User: The target is protein archease from Euryarchaeota.

Target sequence: MYEFLDHTADVLYRVRGSTIEELFEKAAEAMISVMVDLDKVEVKNSVEVELKGSDLKELLHNWLSELLFLVETQEMVFSKFAVKVIKDGEKYLLKGKVWGEKINPEKHQFKTEVKAVTYHMMEIESVNGGYETKVLLDI

Starting binder sequence: QPLTDEEIEIYRRATLRYHGASPEDLPFEEFRRIVREKGLTGEAIHRMAREARSIEEFRRLLRQ

Co-folded model of the target and the binder:
Amino acid sequence: MYEFLDHTADVLYRVRGSTIEELFEKAAEAMISVMVDLDKVEVKNSVEVELKGSDLKELLHNWLSELLFLVETQEMVFSKFAVKVIKDGEKYLLKGKVWGEKINPEKHQFKTEVKAVTYHMMEIESVNGGYETKVLLDI
Amino acid sequence: QPLTDEEIEIYRRATLRYHGASPEDLPFEEFRRIVREKGLTGEAIHRMAREARSIEEFRRLLRQ
């Protein structure tokens, strides 16, 4: 589950997941939905990613930022996300796969440009039934 | 294959976005010069962007 909150100059959303992996997957889905209508993004191609972070907050930031990097450099948009998170000693590894297609301006009418994923207000918390966090996007 | 100027600009913007940085933190001409001198690929630039924790660290990695 994710939800958008009121904010003046940025987009703030809350996501929940029963696992850390689900939390990360829904966080990515929410971010892309700011940019495009997910219903317009077909599953035609996939991209695999491997990332690391010193803690889960950094790992989440890097996961979302990687997707923005791919959108820009590969000219793709995504609508399906799978994540595996592995604790490796004192750090975390992420293996992810995203599915989508090349951007087609006539099909994918971009809504809002996301300039950056911020660490502001990002706190991954254990809650009853799983995990939640807020994400503030600079637009 | 060497990156075109257009591709260099795309990677510059993606890197700035990755780190929430301003255009003046990584000027195009400076970035292009280093990319061309070192023959950096898009893949190498992407790797450095992921490894750096800030645009300042990215600039350090870029100059190594």
């Amino acid at each position: 589950m994710y939800e958008f909150l009121d904010h003046t100059a940025d987009v703030l959303y809350r996501v929940r997941g029963s696992t850390i992996e689900e939390l990360f997957e829904k966080a990515a889905e929410a971010m892309i939905s700011v940019m495009v209508d997910l219903d317009k993004v077909e599953v035609k191609n996939s991209v695999e990613v491997e990332l690391k972070g010193s803690d889960l907050k950094e790992l989440l930031h890097n996961w979302l930022s990687e997707l923005l990097f791919l959108v820009e450099t590969q000219e793709m948009v995504f609508s399906k996300f799978a994540v595996k998170v592995i604790k490796d000693g004192e750090k975390y590894l992420l293996k992810g796969k995203v599915w989508g297609e090349k951007i087609n301006p006539e099909k994918h009418q971009f809504k809002t440009e996301v300039k950056a994923v911020t660490y502001h207000m990002m706190e991954i918390e254990s809650v009853n039934g799983g995990y939640e966090t807020k994400v503030l996007l600079d637009i | 294959q060497p990156l075109t100027d257009e591709e260099i600009e795309i990677y510059r913007r993606a890197t700035l976005r990755y780190h929430g940085a301003s255009p003046e933190d990584l000027p195009f001409e400076e970035f292009r010069r280093i990319v061309r001198e070192k023959g950096l690929t898009g893949e190498a630039i992407h790797r450095m962007a992921r490894e750096a924790r800030s645009i300042e660290e990215f600039r350090r990695l870029l100059r190594q």

All structures and binding effects here are computed predictions, not measurements.

Is the pair of binder edits Y11->F and R53->Y predicted to be harmful or helpful to the complex?

Expert: Harmful, so the starting design remains the baseline. In the binder's first helix, F11 rests against the target's F69 and T73 just as Y11 does. In a binder loop, Y53 gives up R53's salt bridge to target E58 and finds no lasting partner. The lost charge pair is the likelier cause, though the edits come together.

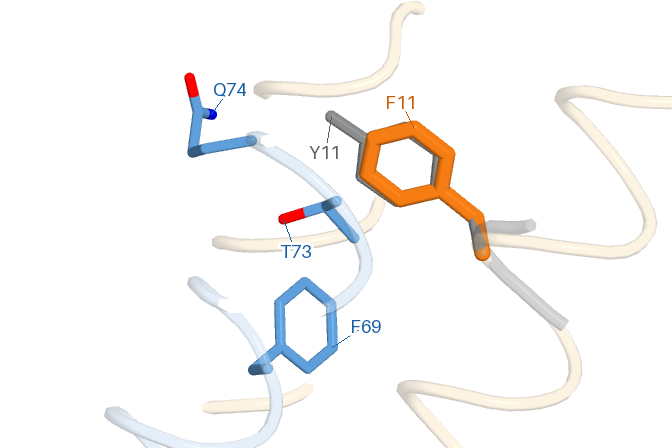
Y11->F beside target F69, T73 and Q74, with the old side chain gray, the new one orange and target residues blue. Each close-up shows one of several predicted models, with close polar atoms joined by dashes; the text counts only contacts that most of the models share.

User: Does predicted binding survive A14->F intact?

Expert: No, it weakens greatly, and no reliable bound arrangement emerges. A14, in the first helix, lies against target F69 and E72. A methyl group suits such close quarters, whereas a phenyl ring probably pushes the surfaces apart.

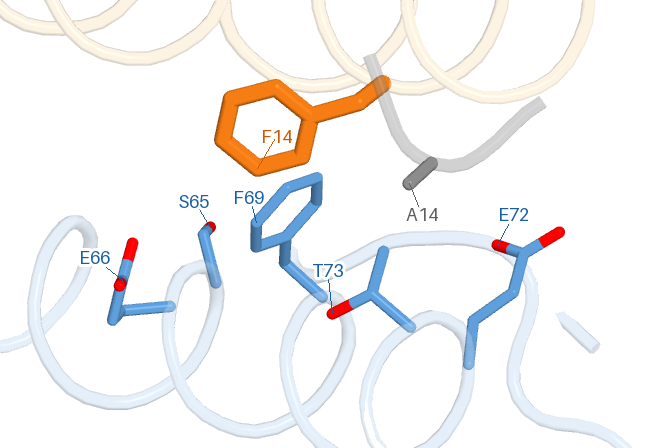
A14->F near target S65, E66, F69, E72 and T73.

User: Tell me if combining I10->K, S22->K and D25->E compromises predicted binding.

Expert: It doesn't; it strengthens it greatly, and this variant becomes the baseline. In the first helix, I10 leans on target E72 and T73, while K10 forms a salt bridge with target E75. Loop positions 22 and 25 make no steady contact before or after. Lysine plausibly suits this acidic patch, but its share of the gain isn't isolated.

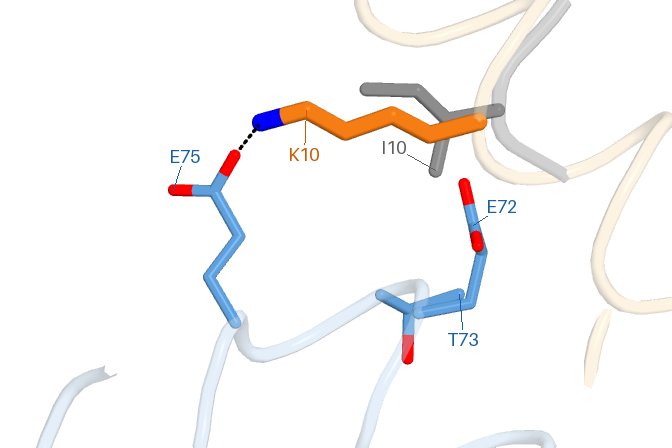
I10->K beside target E72, T73 and E75.

User: Does Y11->R give better predicted affinity than the baseline has?

Expert: No, much poorer affinity, with no dependable pose. Y11's ring covers target F69 and T73. Arginine replaces that broad aromatic surface with a flexible, charged chain, which probably fits this largely nonpolar spot badly.

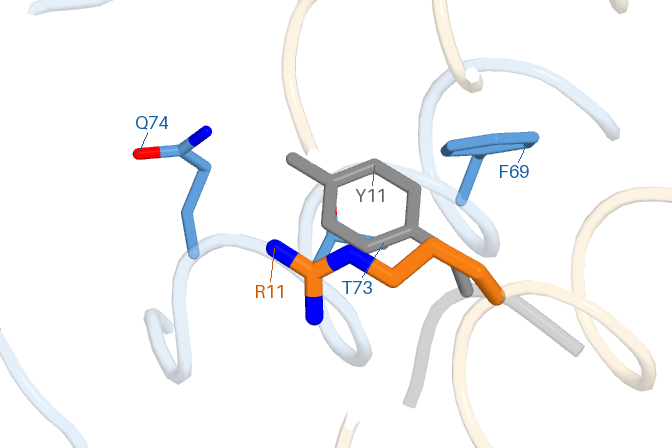
Y11->R near target F69, T73 and Q74.

User: Is the variant with T4->D and E24->R worth synthesizing if my goal is tighter binding?

Expert: Yes, likely worth it: predicted binding improves, and both edits join the baseline. These loop positions have no persistent contact with the target in either version, so the contacts don't explain the gain.

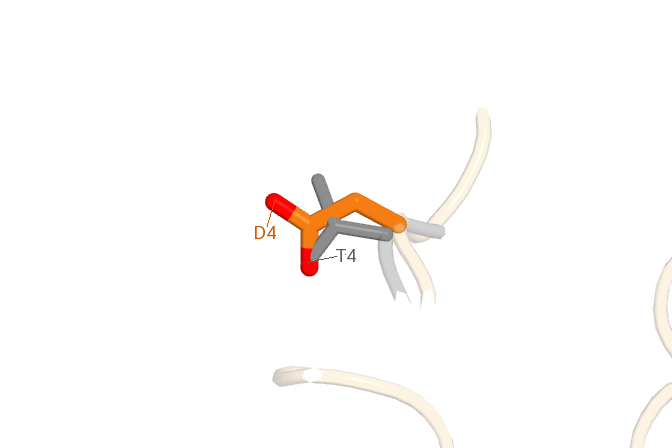
T4->D, with no target residue close enough to draw.

User: Compared with the baseline, does the P23->E version have improved predicted binding?

Expert: No, it is on a par, and the baseline keeps P23. Neither proline nor glutamate at this loop position engages the target, which fits the neutral result.

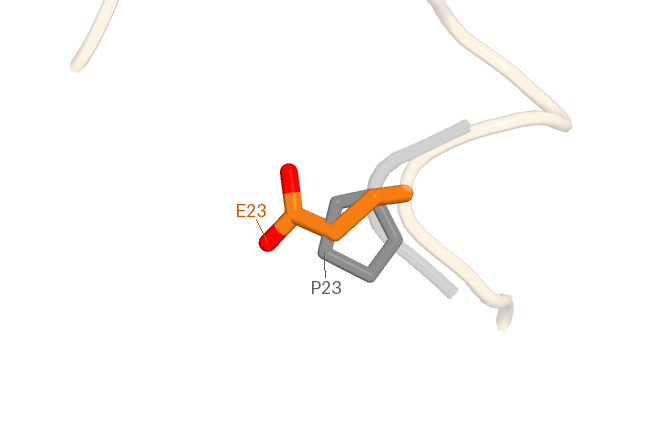
P23->E, with no target residue within drawing range.

User: Are Y18->E and R53->V together expected to harm or help the complex?

Expert: They harm it severely, leaving its arrangement uncertain. In the baseline, Y18 of the first helix sits against target S65, E66 and F69, and R53 pairs with target E58. Glutamate removes the ring and brings negative charge toward E66, while valine cannot form a salt bridge. Either could contribute.

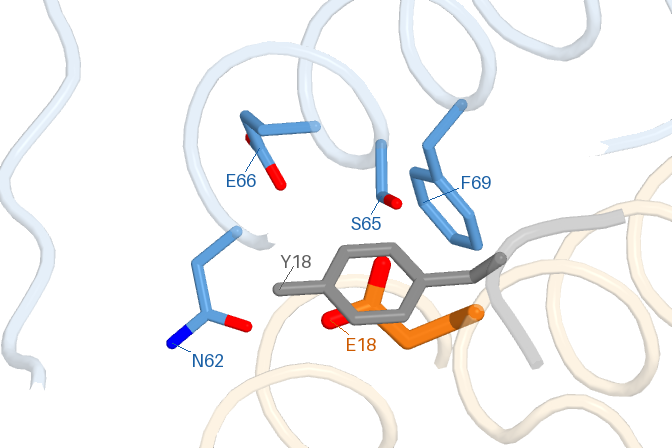
Y18->E near target N62, S65, E66 and F69.

User: Does modelled binding survive Y11->M with R13->T?

Expert: No, it weakens sharply. M11 still touches target F69 and T73. In the same helix, T13 still touches target E72 but lacks R13's salt bridge to it. Binder R17 also loses its hydrogen bond to the backbone of target V114. Keeping the same neighbors seems insufficient without the ring, the charge or both.

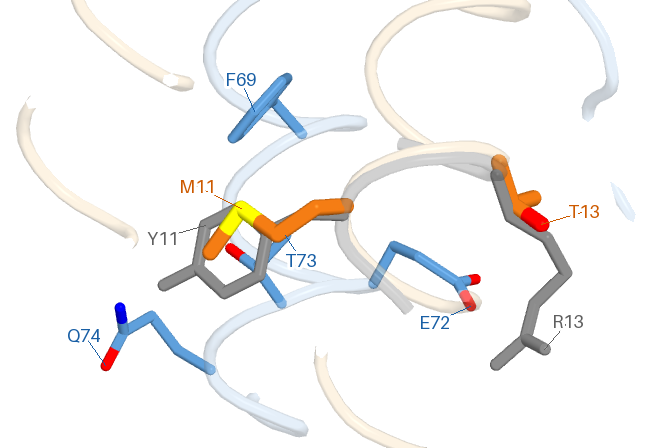
Y11->M and R13->T beside target F69, E72, T73 and Q74.

User: Tell me if K10->N, A14->W and R17->K together compromise predicted binding.

Expert: Yes, badly, and the binder has no convincing placement. Asparagine lacks the charge that pairs K10 with target E75. Lysine may not reproduce R17's reach from the first helix to target E72, E113 and the V114 backbone. Tryptophan probably crowds target F69 and E72, and since A14->F alone is so costly, that could suffice.

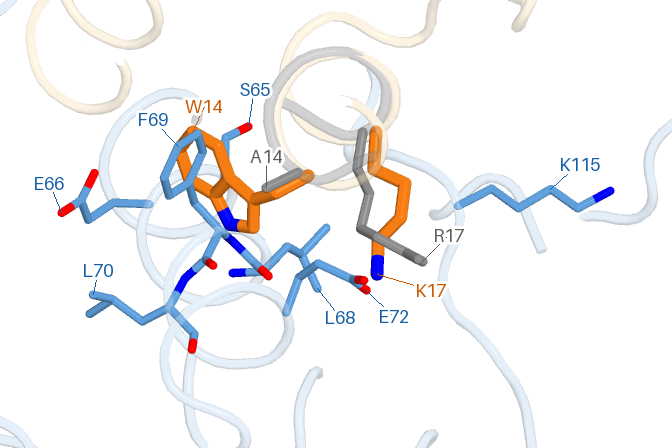
R17->K and A14->W, overlaid on the baseline's pose, near target F69, E72 and K115.

User: Do Y11->W and R13->D give better computed affinity than the baseline has?

Expert: No, far poorer affinity, without a trustworthy pose. Tryptophan is aromatic but may be too large for Y11's place on target F69 and T73. Aspartate turns R13's attraction to target E72 into likely repulsion. The two effects can't be separated here.

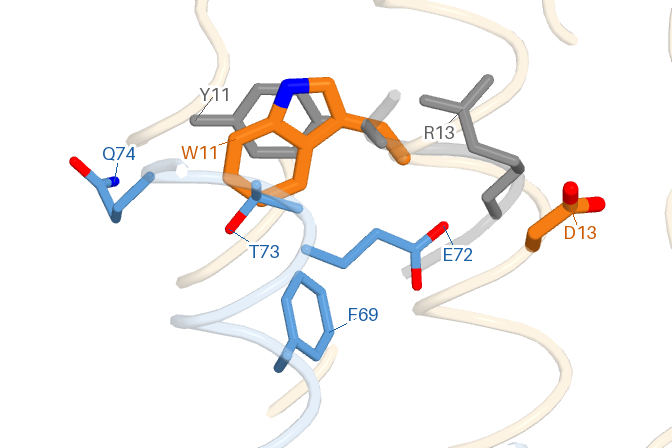
Y11->W and R13->D near target F69, E72, T73 and Q74.

User: Is the G20->I variant worth synthesizing for tighter binding?

Expert: No, it is predicted to bind worse. G20, in the loop after the first helix, only grazes target A116. Isoleucine also brushes target H61, V117, T118 and Y119, but all lightly. Meanwhile, binder R13 loses its packing on target E72, R17 its hydrogen bond to target V114, and Y18 its contact with target E66. The added bulk may nudge the helix out of position.

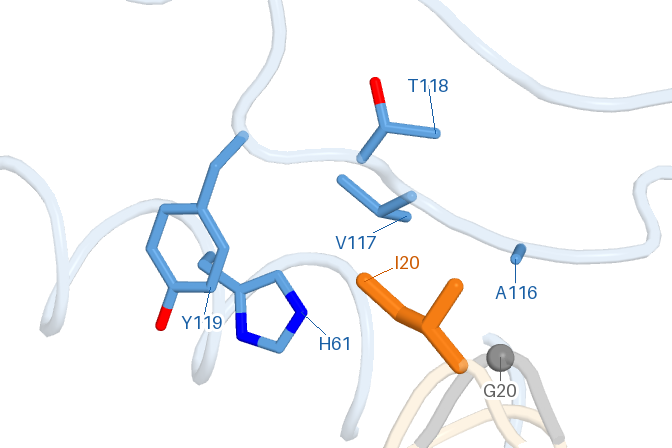
G20->I beside target H61, A116, V117, T118 and Y119.

User: Against the baseline, does the version with K10->Q, Y11->W and R53->E have improved predicted binding?

Expert: No, it declines steeply, and no clear binding mode appears. Glutamine removes the charge facing target E75, tryptophan enlarges the ring on target F69 and T73, and glutamate sets a like charge opposite target E58. Each is a plausible liability.

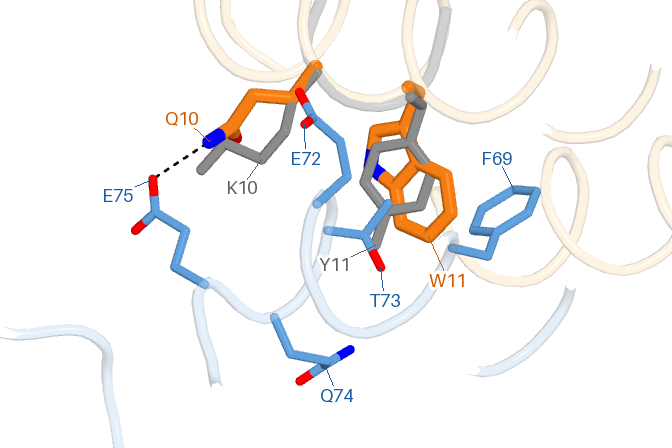
K10->Q and Y11->W near target F69, E72, T73, Q74 and E75.

User: Is the combination of K10->R, R17->P and Y18->F predicted to be harmful or helpful?

Expert: Very harmful. R10 keeps the salt bridge to target E75 and also rests on target E72. P17 touches target A116 but loses R17's links to target E72, E113 and V114. F18 retains target S65 and F69 but not E66, and binder R53 separates from target E58. Proline, which can also distort a helix, is the main suspect, though it isn't tested alone.

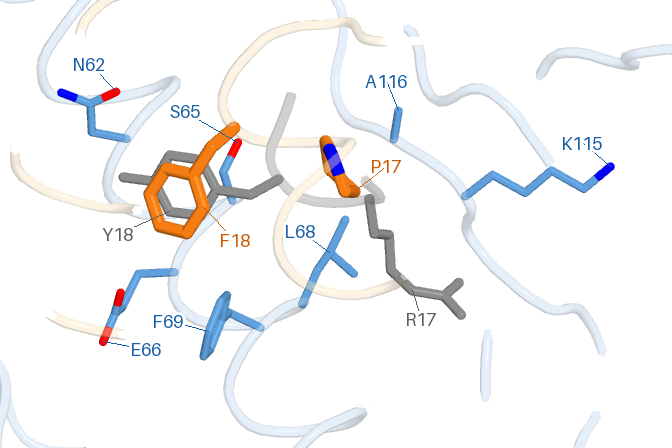
Y18->F and R17->P near target S65, E66, F69, K115 and A116.

User: Does predicted binding survive R50->Q intact?

Expert: Yes, and it improves, making this the baseline. In the binder's third helix, R50 lies against target L51 and forms a salt bridge with target E66. Q50 keeps the L51 contact and hydrogen-bonds to E66 instead. The shorter, neutral side chain may fit more comfortably, though the contacts alone don't show why.

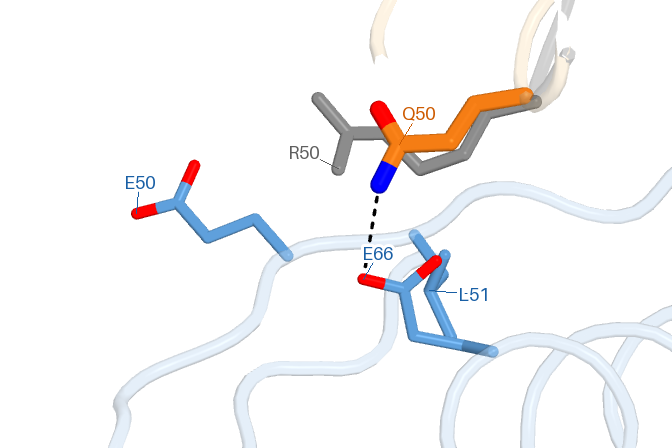
R50->Q beside target E50, L51 and E66.

User: Tell me if Y11->L, T15->I and Q50->A together compromise modelled binding.

Expert: Yes, heavily, and the pose becomes unreliable. Leucine removes the ring resting on target F69 and T73. Isoleucine adds bulk in the first helix, where T15 just skims F69. Alanine cannot make Q50's hydrogen bond to target E66 and offers target L51 less surface. No single edit can be blamed.

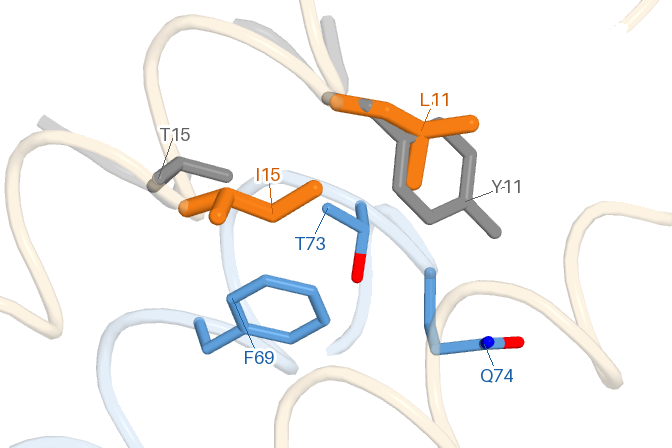
Y11->L and T15->I near target F69, T73 and Q74.

User: Do Y11->L and H46->Y give better predicted affinity than the baseline has?

Expert: No, much poorer affinity, again without a well-defined complex. H46, in the third helix, hydrogen-bonds to target E66 and nestles against E66 and F69. The longer tyrosine may not fit that geometry, but losing Y11's ring could also account for the drop.

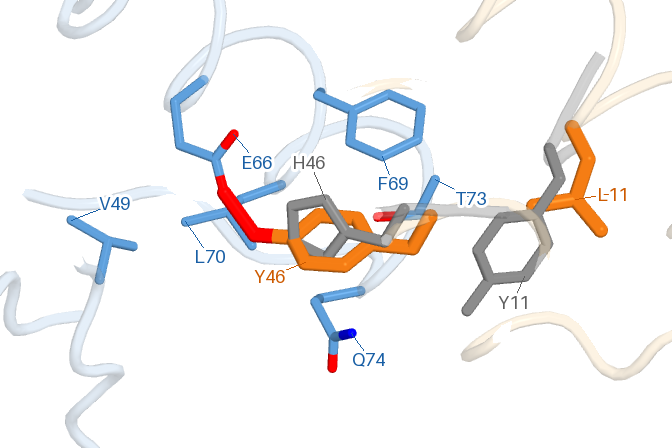
H46->Y and Y11->L near target E66, F69, L70 and T73.

User: Which design is best overall, and what does this target want from a binder?

Expert: The best carries T4->D, I10->K, S22->K, E24->R, D25->E and R50->Q. It is predicted to bind far better than the start, with a confidently modelled interface.

Final sequence: QPLDDEEIEKYRRATLRYHGAKPRELPFEEFRRIVREKGLTGEAIHRMAQEARSIEEFRRLLRQ

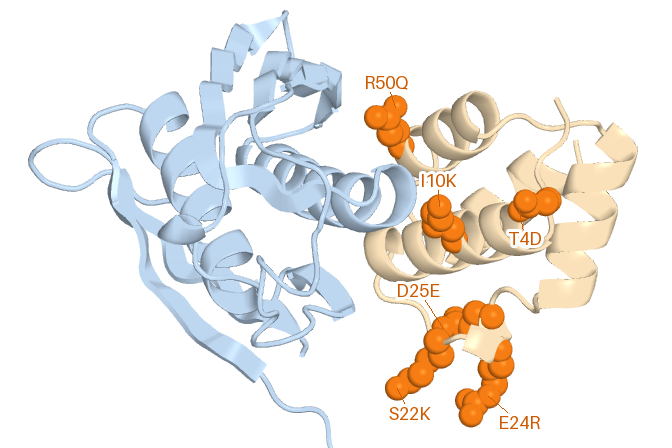
The whole final complex, with the target pale blue, the binder pale orange and side chains that differ from the start as orange spheres.

The predictions favor a snug fit around target F69, made by binder Y11, A14, Y18, H46 and A49. They favor tyrosine at 11, a small side chain at 14, and keeping the ring at 18.

Around that core, they favor positive charges facing the target's glutamates: K10 at E75, R13 and R17 at E72, R17 also at E113, and R53 at E58. At target E66, hydrogen bonds from binder H46 and Q50 suffice, and glutamine at 50 outperforms arginine.

The clearest things to avoid, each predicted to weaken binding on its own, are a bulky ring at 14, arginine at 11 and isoleucine at 20. Acidic residues at 13, 18 or 53 and proline at 17 also look unfavorable, although that evidence comes only from combined edits.